The target is a bacteriocin immunity protein from Streptococcus.

Target sequence: MKVAEKEELYKYLSAAYNLPQEAFSEALREKILEVAGQLDKEENLYILAGHLSRFINAELTALTCRAPKELVQLAHYLQEVQNHYRYASLFPGKVK

Starting antibody Fv, with VH and VL each numbered sequentially: VH: EVQLVESGGGLVQPGRSLRLSCTASGFSITNNWMDWVRQAPGKGLEWVAEIRPKSHNYHTEYAESVKGRFTISRDDSKSIVYLQMNSLRTEDTALYYCTRNDLLKVGTYDVYAMHVWGKGTTVTVSS VL: DIQMTQSPSSVSASVGDRVTITCRASQSVYISLNWYQQKPGKAPKLLIYKASNLASGVPSRFSGSGSGTDFTLTISSLQPEDFASYFCQQNLPAPLTFGGGTKVEME

Modelled complex:
């Protein structure tokens, strides 16, 4: 299950990263690459989603053009990951 | 002074084709995002298609209901946007509007909005 | 695709009433939401863009608010020329989608 989720997140990251360089900011592009690299270290997906979501949400609010579909899809997927983990955190022993 | 005028609507049988034209006057469409929106009788607005300018590689987008049947195109030298409608169906019956989708700036935030509209051309598909 | 749900579908109101129309997106559209007014037999007219910004020439009695999935159009004191249909529209990603509309009618 975690491997399948990591593979799915990586597909969204890759689709967004492969957009033309002018489609969104360099700062967000670097953050996407950073998160992709952290997937190899088996980081908690909730933590990765939370970090990237802050940057992507700021970007989508500030865009000067129509948001690329792949970027919006990544943003919505990160929200699904966070929603899933938030529900699960009602059980003892989860992240503080 | 800025105006969009649609033409080419009419009554056609299902399965046939029509080509709509949208002629701009008072401005050049060269740098504009251009869209088609339709409205079935007594119904709401439905986005149909969009074409971006050369600076965006003439990228096009379509509503799922028309994908594969309709083709949006533009001739910037004539300031005309076209909608080629093939394999027409009765559910394509509507008033078709051409719109200019403008980039409106507010401080640090920008958004596209359909700021200029034509008065529409009617397409009736009757079996 | 992002679905836009407007409510109410119609409202009967009198001149001077405060009218509130809501629009809900199936997924977040951030603040990329526009409002249009359409009078019978006429083309739609841009009213509000980017959730809360009035288009040129729109009276200050119109206001928009919201972000994410929940948006509101308010007419603070309804005027005779405000009897019309109102549509929200998300433009974050394609396909662009409109709400089903709200008809504001004279009571």
């Amino acid at each position: 299950m975690k491997v399948a989720e990591k593979e799915e997140l990586y597909k969204y990251l890759s689709a967004a990263y492969n957009l033309p360089q002018e489609a969104f900011s360099e700062a967000l592009r670097e953050k996407i690459l950073e998160v992709a690299g952290q997937l190899d270290k088996e980081e908690n997906l909730y933590i990765l989603a939370g970090h990237l979501s802050r940057f992507i949400n700021a970007e989508l609010t500030a865009l000067t053009c129509r948001a690329p579909k792949e970027l919006v899809q990544l943003a919505h997927y990160l929200q699904e990951v966070q929603n899933h983990y938030r529900y699960a955190s009602l059980f003892p022993g989860k992240v503080k | 002074e800025v105006q969009l005028v649609e033409s080419g609507g009419g009554l056609v049988q299902p399965g046939r084709s029509l080509r709509l034209s949208c002629t701009a006057s008072g401005f050049s469409i060269t740098n504009n995002w251009m869209d088609w929106v339709r409205q079935a009788p007594g119904k709401g607005l439905e986005w149909v298609a969009e074409i971006r300018p050369k600076s965006h590689n003439y990228h096009t987008e379509y509503a799922e209901s028309v994908k594969g049947r309709f083709t949006i195109s533009r001739d910037d030298s004539k300031s005309i946007v076209y909608l080629q409608m093939n394999s027409l169906r009765t559910e394509d019956t509507a008033l078709y509007y051409c719109t200019r989708n403008d980039l409106l700036k507010v401080g640090t935030y920008d958004v596209y909005a359909m700021h200029v509209w034509g008065k529409g051309t009617t397409v009736t598909v009757s079996s | 695709d992002i679905q836009m749900t407007q409510s109410p579908s119609s409202v009967s109101a009198s001149v001077g009433d405060r009218v509130t129309i809501t629009c809900r997106a199936s997924q977040s559209v951030y603040i990329s939401l526009n409002w249009y007014q359409q009078k019978p037999g006429k083309a739609p007219k841009l009213l509000i863009y980017k959730a809360s910004n009035l288009a040129s020439g729109v009276p200050s009695r119109f206001s928009g608010s919201g972000s994410g999935t929940d948006f509101t159009l308010t007419i603070s004191s309804l005027q005779p020329e405000d009897f019309a249909s109102y549509f929200c529209q998300q433009n974050l990603p394609a396909p662009l989608t409109f709400g089903g509309g709200t008809k504001v009618e004279m009571e």

All structures and effects on binding described here are computed rather than measured, and each outcome reflects how a structure prediction model judges the interface.

The first step is VH Y112W in CDR-H3, where the tyrosine rests against target C65. Predicted affinity falls sharply, and the starting design remains the running best. The variant cannot be placed reliably on the target, so its contacts are unknown. The larger indole ring may not fit beside this target loop.

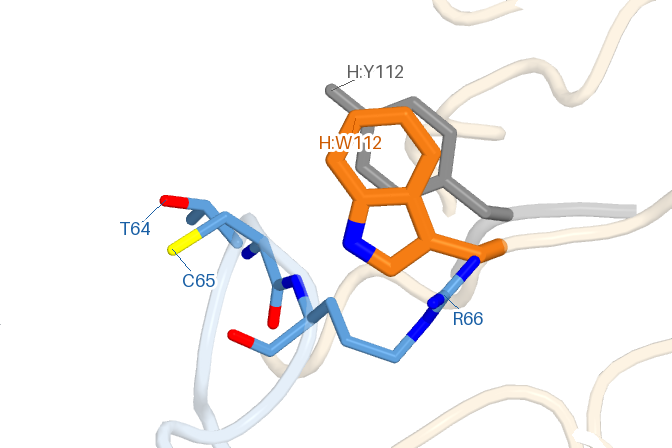
VH Y112W is overlaid on the starting pose near target T64, C65 and R66, with the old side chain gray, the new one orange and target residues blue. In every panel, a dashed line is a polar contact in that particular model; the text goes by what most predictions agree on, which may be fewer bonds.

Step 2 combines VL Q27L + VL L96D. The CDR-L1 glutamine lies against target H76, and the CDR-L3 leucine against target R66. The pair is strongly disfavored by the calculation and yields no dependable complex. Aspartate could in principle pair with arginine, but here it may sacrifice nonpolar packing and bury a poorly placed charge. Neither mutation can be blamed alone.

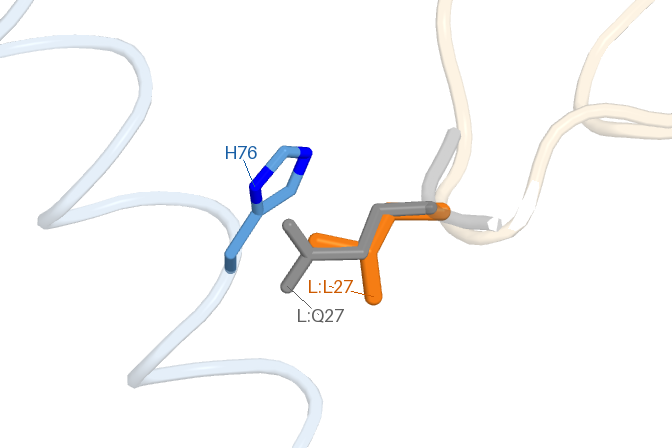
VL Q27L is overlaid on the starting pose beside target H76.

Step 3 is VL L92W in CDR-L3. The leucine contacts target A67 and V72, and its backbone forms a hydrogen bond with that of A67. The mutation is predicted to weaken binding greatly. No clear binding geometry emerges, but a bulky ring could plausibly push the two backbones apart.

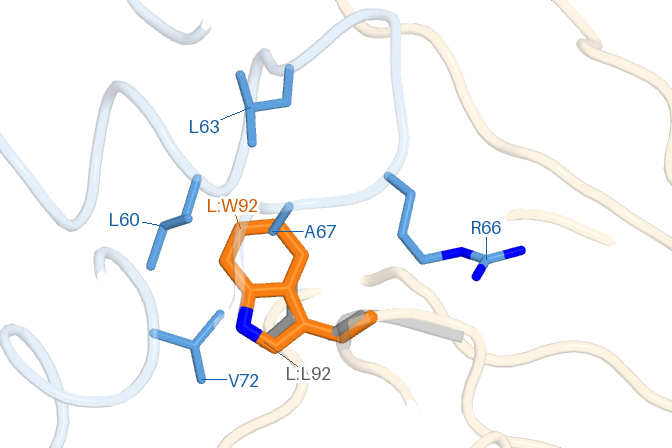
VL L92W is superimposed on the starting pose among target L60, L63, R66, A67 and V72.

Step 4, VH Y112D + VL L92W, replaces both the tyrosine on target C65 and the leucine on target A67 and V72. Predicted affinity decreases steeply, and the pose is uncertain. Because VL L92W causes a large loss by itself, this step says little about aspartate at VH 112.

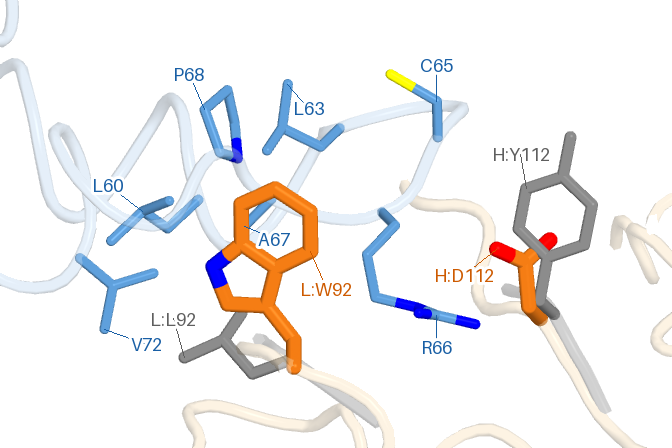
VH Y112D + VL L92W is overlaid on the starting pose, with target residues including C65, R66, A67 and V72.

In step 5, VL Y30D changes a CDR-L1 tyrosine that hydrogen bonds to target N57 and lies against both N57 and L60. It is predicted to impair binding. The new contacts cannot be assigned, though a short, charged aspartate probably cannot cover this helical surface as an aromatic ring does.

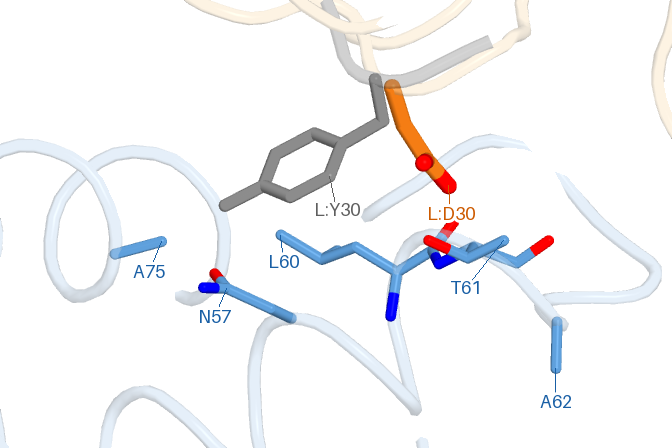
VL Y30D is set on the starting pose near target N57, L60 and T61.

Step 6 makes VH R52P in CDR-H2, where the arginine sits close to another positive charge, target R66. The calculation disfavors the change and gives no trustworthy pose. Removing a repulsion might be expected to help, but proline also restricts the backbone and lacks an amide hydrogen. Distortion of the loop may outweigh any electrostatic relief.

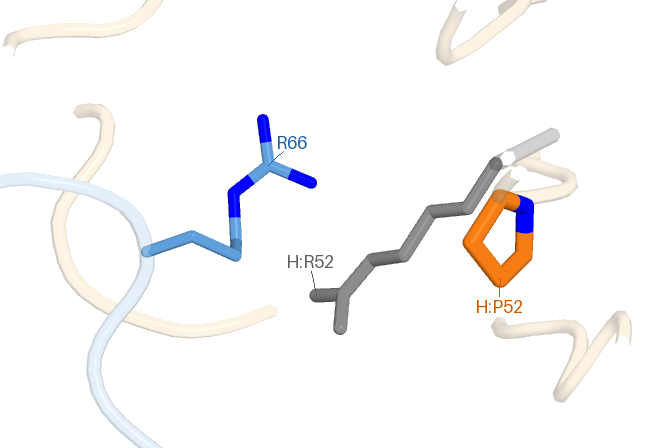
VH R52P is shown with target R66.

Step 7 is VL L96Y, at the CDR-L3 leucine that lies against target R66. Predicted affinity falls a long way, leaving the binding mode unresolved. Tyrosine may crowd the target arginine. A need for a moderately sized nonpolar side chain would fit both this result and the pair containing aspartate in step 2.

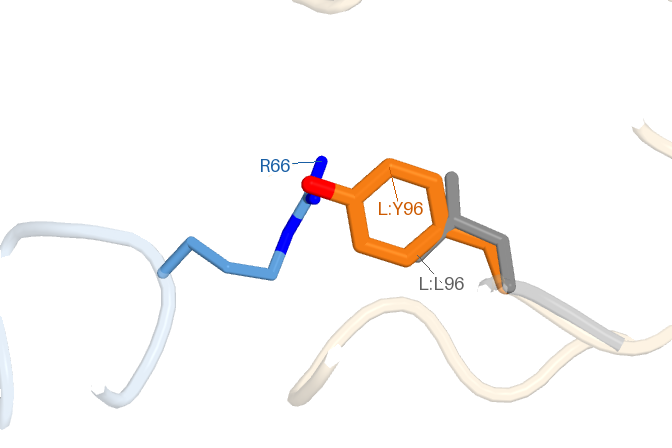
VL L96Y is superimposed on the starting pose next to target R66.

Step 8, VL Y30F, keeps the ring that contacts target N57 and L60 but removes its hydroxyl. The mutation is predicted to weaken binding, and the modelled complex is unreliable. Loss of the hydrogen bond to target N57 is the likely cause. Taken with the aspartate variant, this suggests that the position uses both the ring and its polar tip.

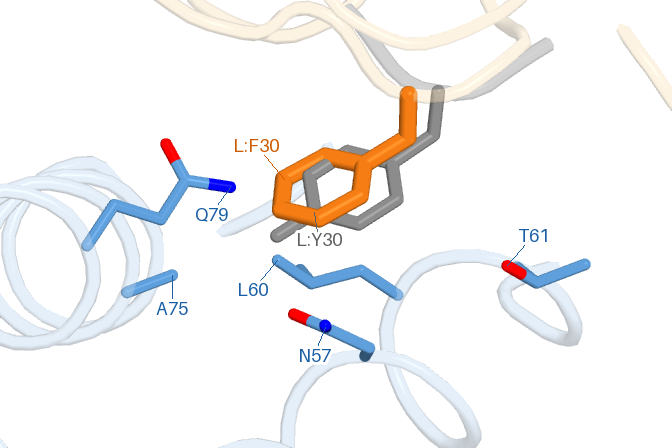
VL Y30F appears with target N57, L60, T61, A75 and Q79.

Step 9 introduces VH L103R in CDR-H3, where the leucine only grazes target T64. Predicted affinity is essentially unchanged, and the mutation is not carried forward. Arginine makes the same marginal contact, which suggests that this side chain is too peripheral for the added charge to matter much.

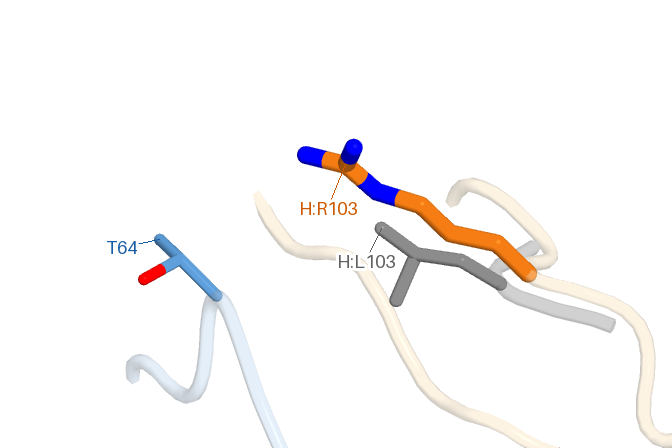
VH L103R is shown beside target T64.

Step 10, VL L92Y, returns to the leucine that meets target A67 and V72. It is predicted to impair binding severely, with no well-defined pose. Tyrosine and tryptophan behave alike here, so the space beside the backbone hydrogen bond seems better suited to an aliphatic side chain than to a large ring.

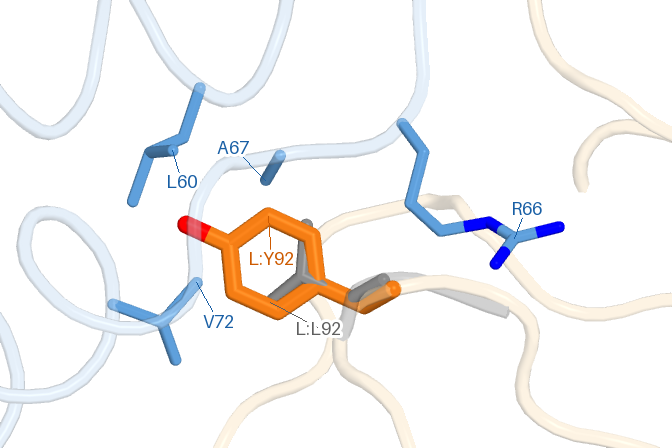
VL L92Y is overlaid on the starting pose among target L60, R66, A67 and V72.

In step 11, VL K50L replaces a CDR-L2 lysine that brushes target L63. Predicted affinity decreases, and the starting design is still the running best. The variant's placement is uncertain, and so light an original contact does not explain the loss.

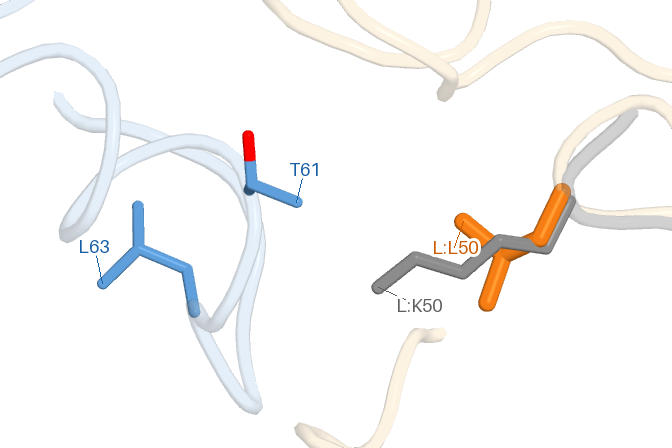
VL K50L is set on the starting pose near target T61 and L63.

Step 12 is VH Y112L, again at the CDR-H3 tyrosine resting on target C65. Predicted affinity rises, and this variant becomes the running best. Leucine keeps the contact with C65, VH W33 now reaches that residue too, and VH R52 no longer lies close to the like charge of target R66. Given the result with tryptophan, a smaller nonpolar side chain probably lets the target loop settle more comfortably against VH.

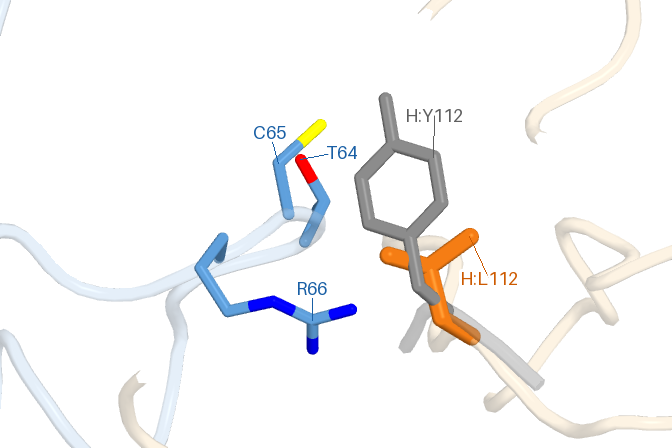
VH Y112L is shown with target T64, C65 and R66.

Step 13 adds VH M114I to that design, changing a CDR-H3 methionine with no consistent target contact. The mutation is favored by the calculation and joins VH Y112L in the running best. Isoleucine itself only skims target R66, but its surroundings change. Target R66 gains a salt bridge with VH D35 and a hydrogen bond with VH N101, while losing its bond to the backbone of VL N91. The backbones of VH L112 and target T64 also form a hydrogen bond. The benefit therefore appears indirect, perhaps because the branched side chain reshapes the pocket around the arginine.

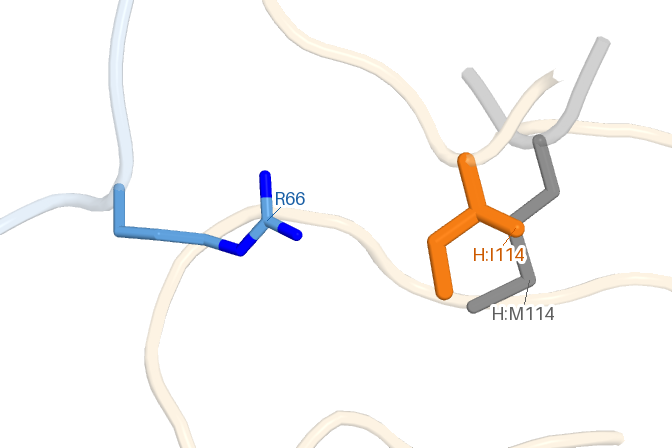
VH M114I appears next to target R66.

Step 14 is VL N91I in CDR-L3. In the running best, this asparagine still makes a hydrogen bond to target R66, although its backbone bond is gone. The mutation is strongly disfavored by the calculation and is not kept. With no reliable pose to inspect, one possible reason is that a branched, nonpolar group fits poorly beside the polar network holding the arginine.

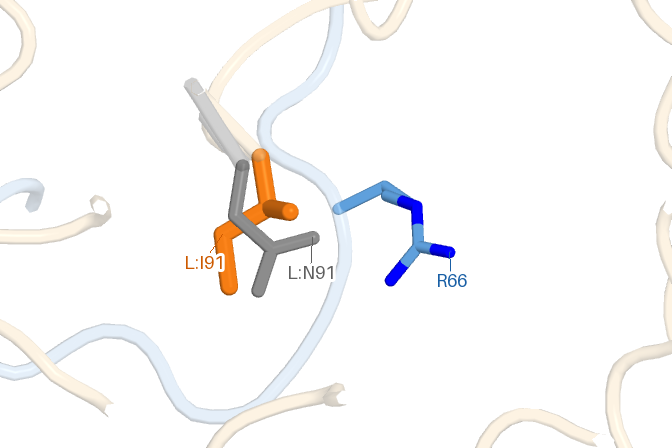
VL N91I is overlaid on the earlier design's pose beside target R66.

Step 15 combines VH Y109K + VL P93V. The CDR-H3 tyrosine by now makes only glancing contact with target T61, A62 and T64, while the CDR-L3 proline sits against target V72. The pair is predicted to strengthen binding, and both mutations enter the running best. VH K109 and nearby VH V111 now pack against target T64, and VL V93 touches target K69 as well as V72. Hydrogen bonds from VL K50 to the target T61 backbone and from VL N91 to target R66 are lost, so the latter seems dispensable in this setting. Broader packing may explain the gain, but the contributions of the two mutations cannot be separated.

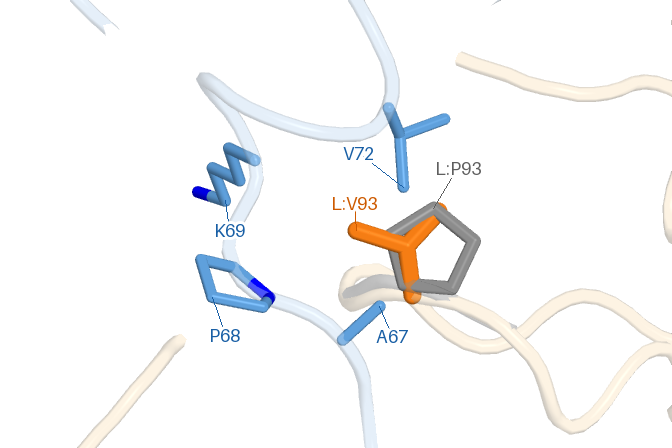
VL P93V is shown with target A67, P68, K69 and V72.

The best design overall carries VH Y109K + VH Y112L + VH M114I + VL P93V. Its predicted affinity is far higher than that of the starting design, and its interface is modelled with confidence.

Its sequence is: VH: EVQLVESGGGLVQPGRSLRLSCTASGFSITNNWMDWVRQAPGKGLEWVAEIRPKSHNYHTEYAESVKGRFTISRDDSKSIVYLQMNSLRTEDTALYYCTRNDLLKVGTKDVLAIHVWGKGTTVTVSS VL: DIQMTQSPSSVSASVGDRVTITCRASQSVYISLNWYQQKPGKAPKLLIYKASNLASGVPSRFSGSGSGTDFTLTISSLQPEDFASYFCQQNLVAPLTFGGGTKVEME

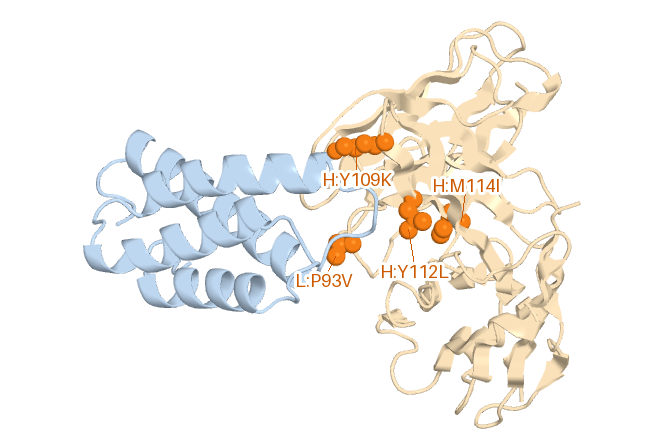
The whole final complex shows the target in pale blue and the binder in pale orange, with side chains that differ from the start as orange spheres.

For this target, the predictions favor a binder that encloses R66 and fits closely along the loop around it. The target arginine is met by acidic side chains at VH D35 and VH E50, a polar partner at VH N101, and packing from VH W33 and VL L96. On either side, VH L112 and VL L92 form backbone hydrogen bonds with target T64 and A67, and leucine is the preferred side chain among those tried at both positions. Isoleucine at VH 114 appears to support this arrangement indirectly.

Farther out, the predictions favor tyrosine at VL 30, with both ring and hydroxyl, against target N57 and L60. They also favor keeping VL K50, which hydrogen bonds to the target L63 backbone in the final model. VH K109 and VL V93 are favored as a pair, covering target T64, K69 and V72, while VL Q27 and VL S28 hold target H76. The changes to avoid are large aromatic rings at VL 92 and VL 96, tryptophan at VH 112, proline at VH 52, and aliphatic replacements for VL K50 or VL N91.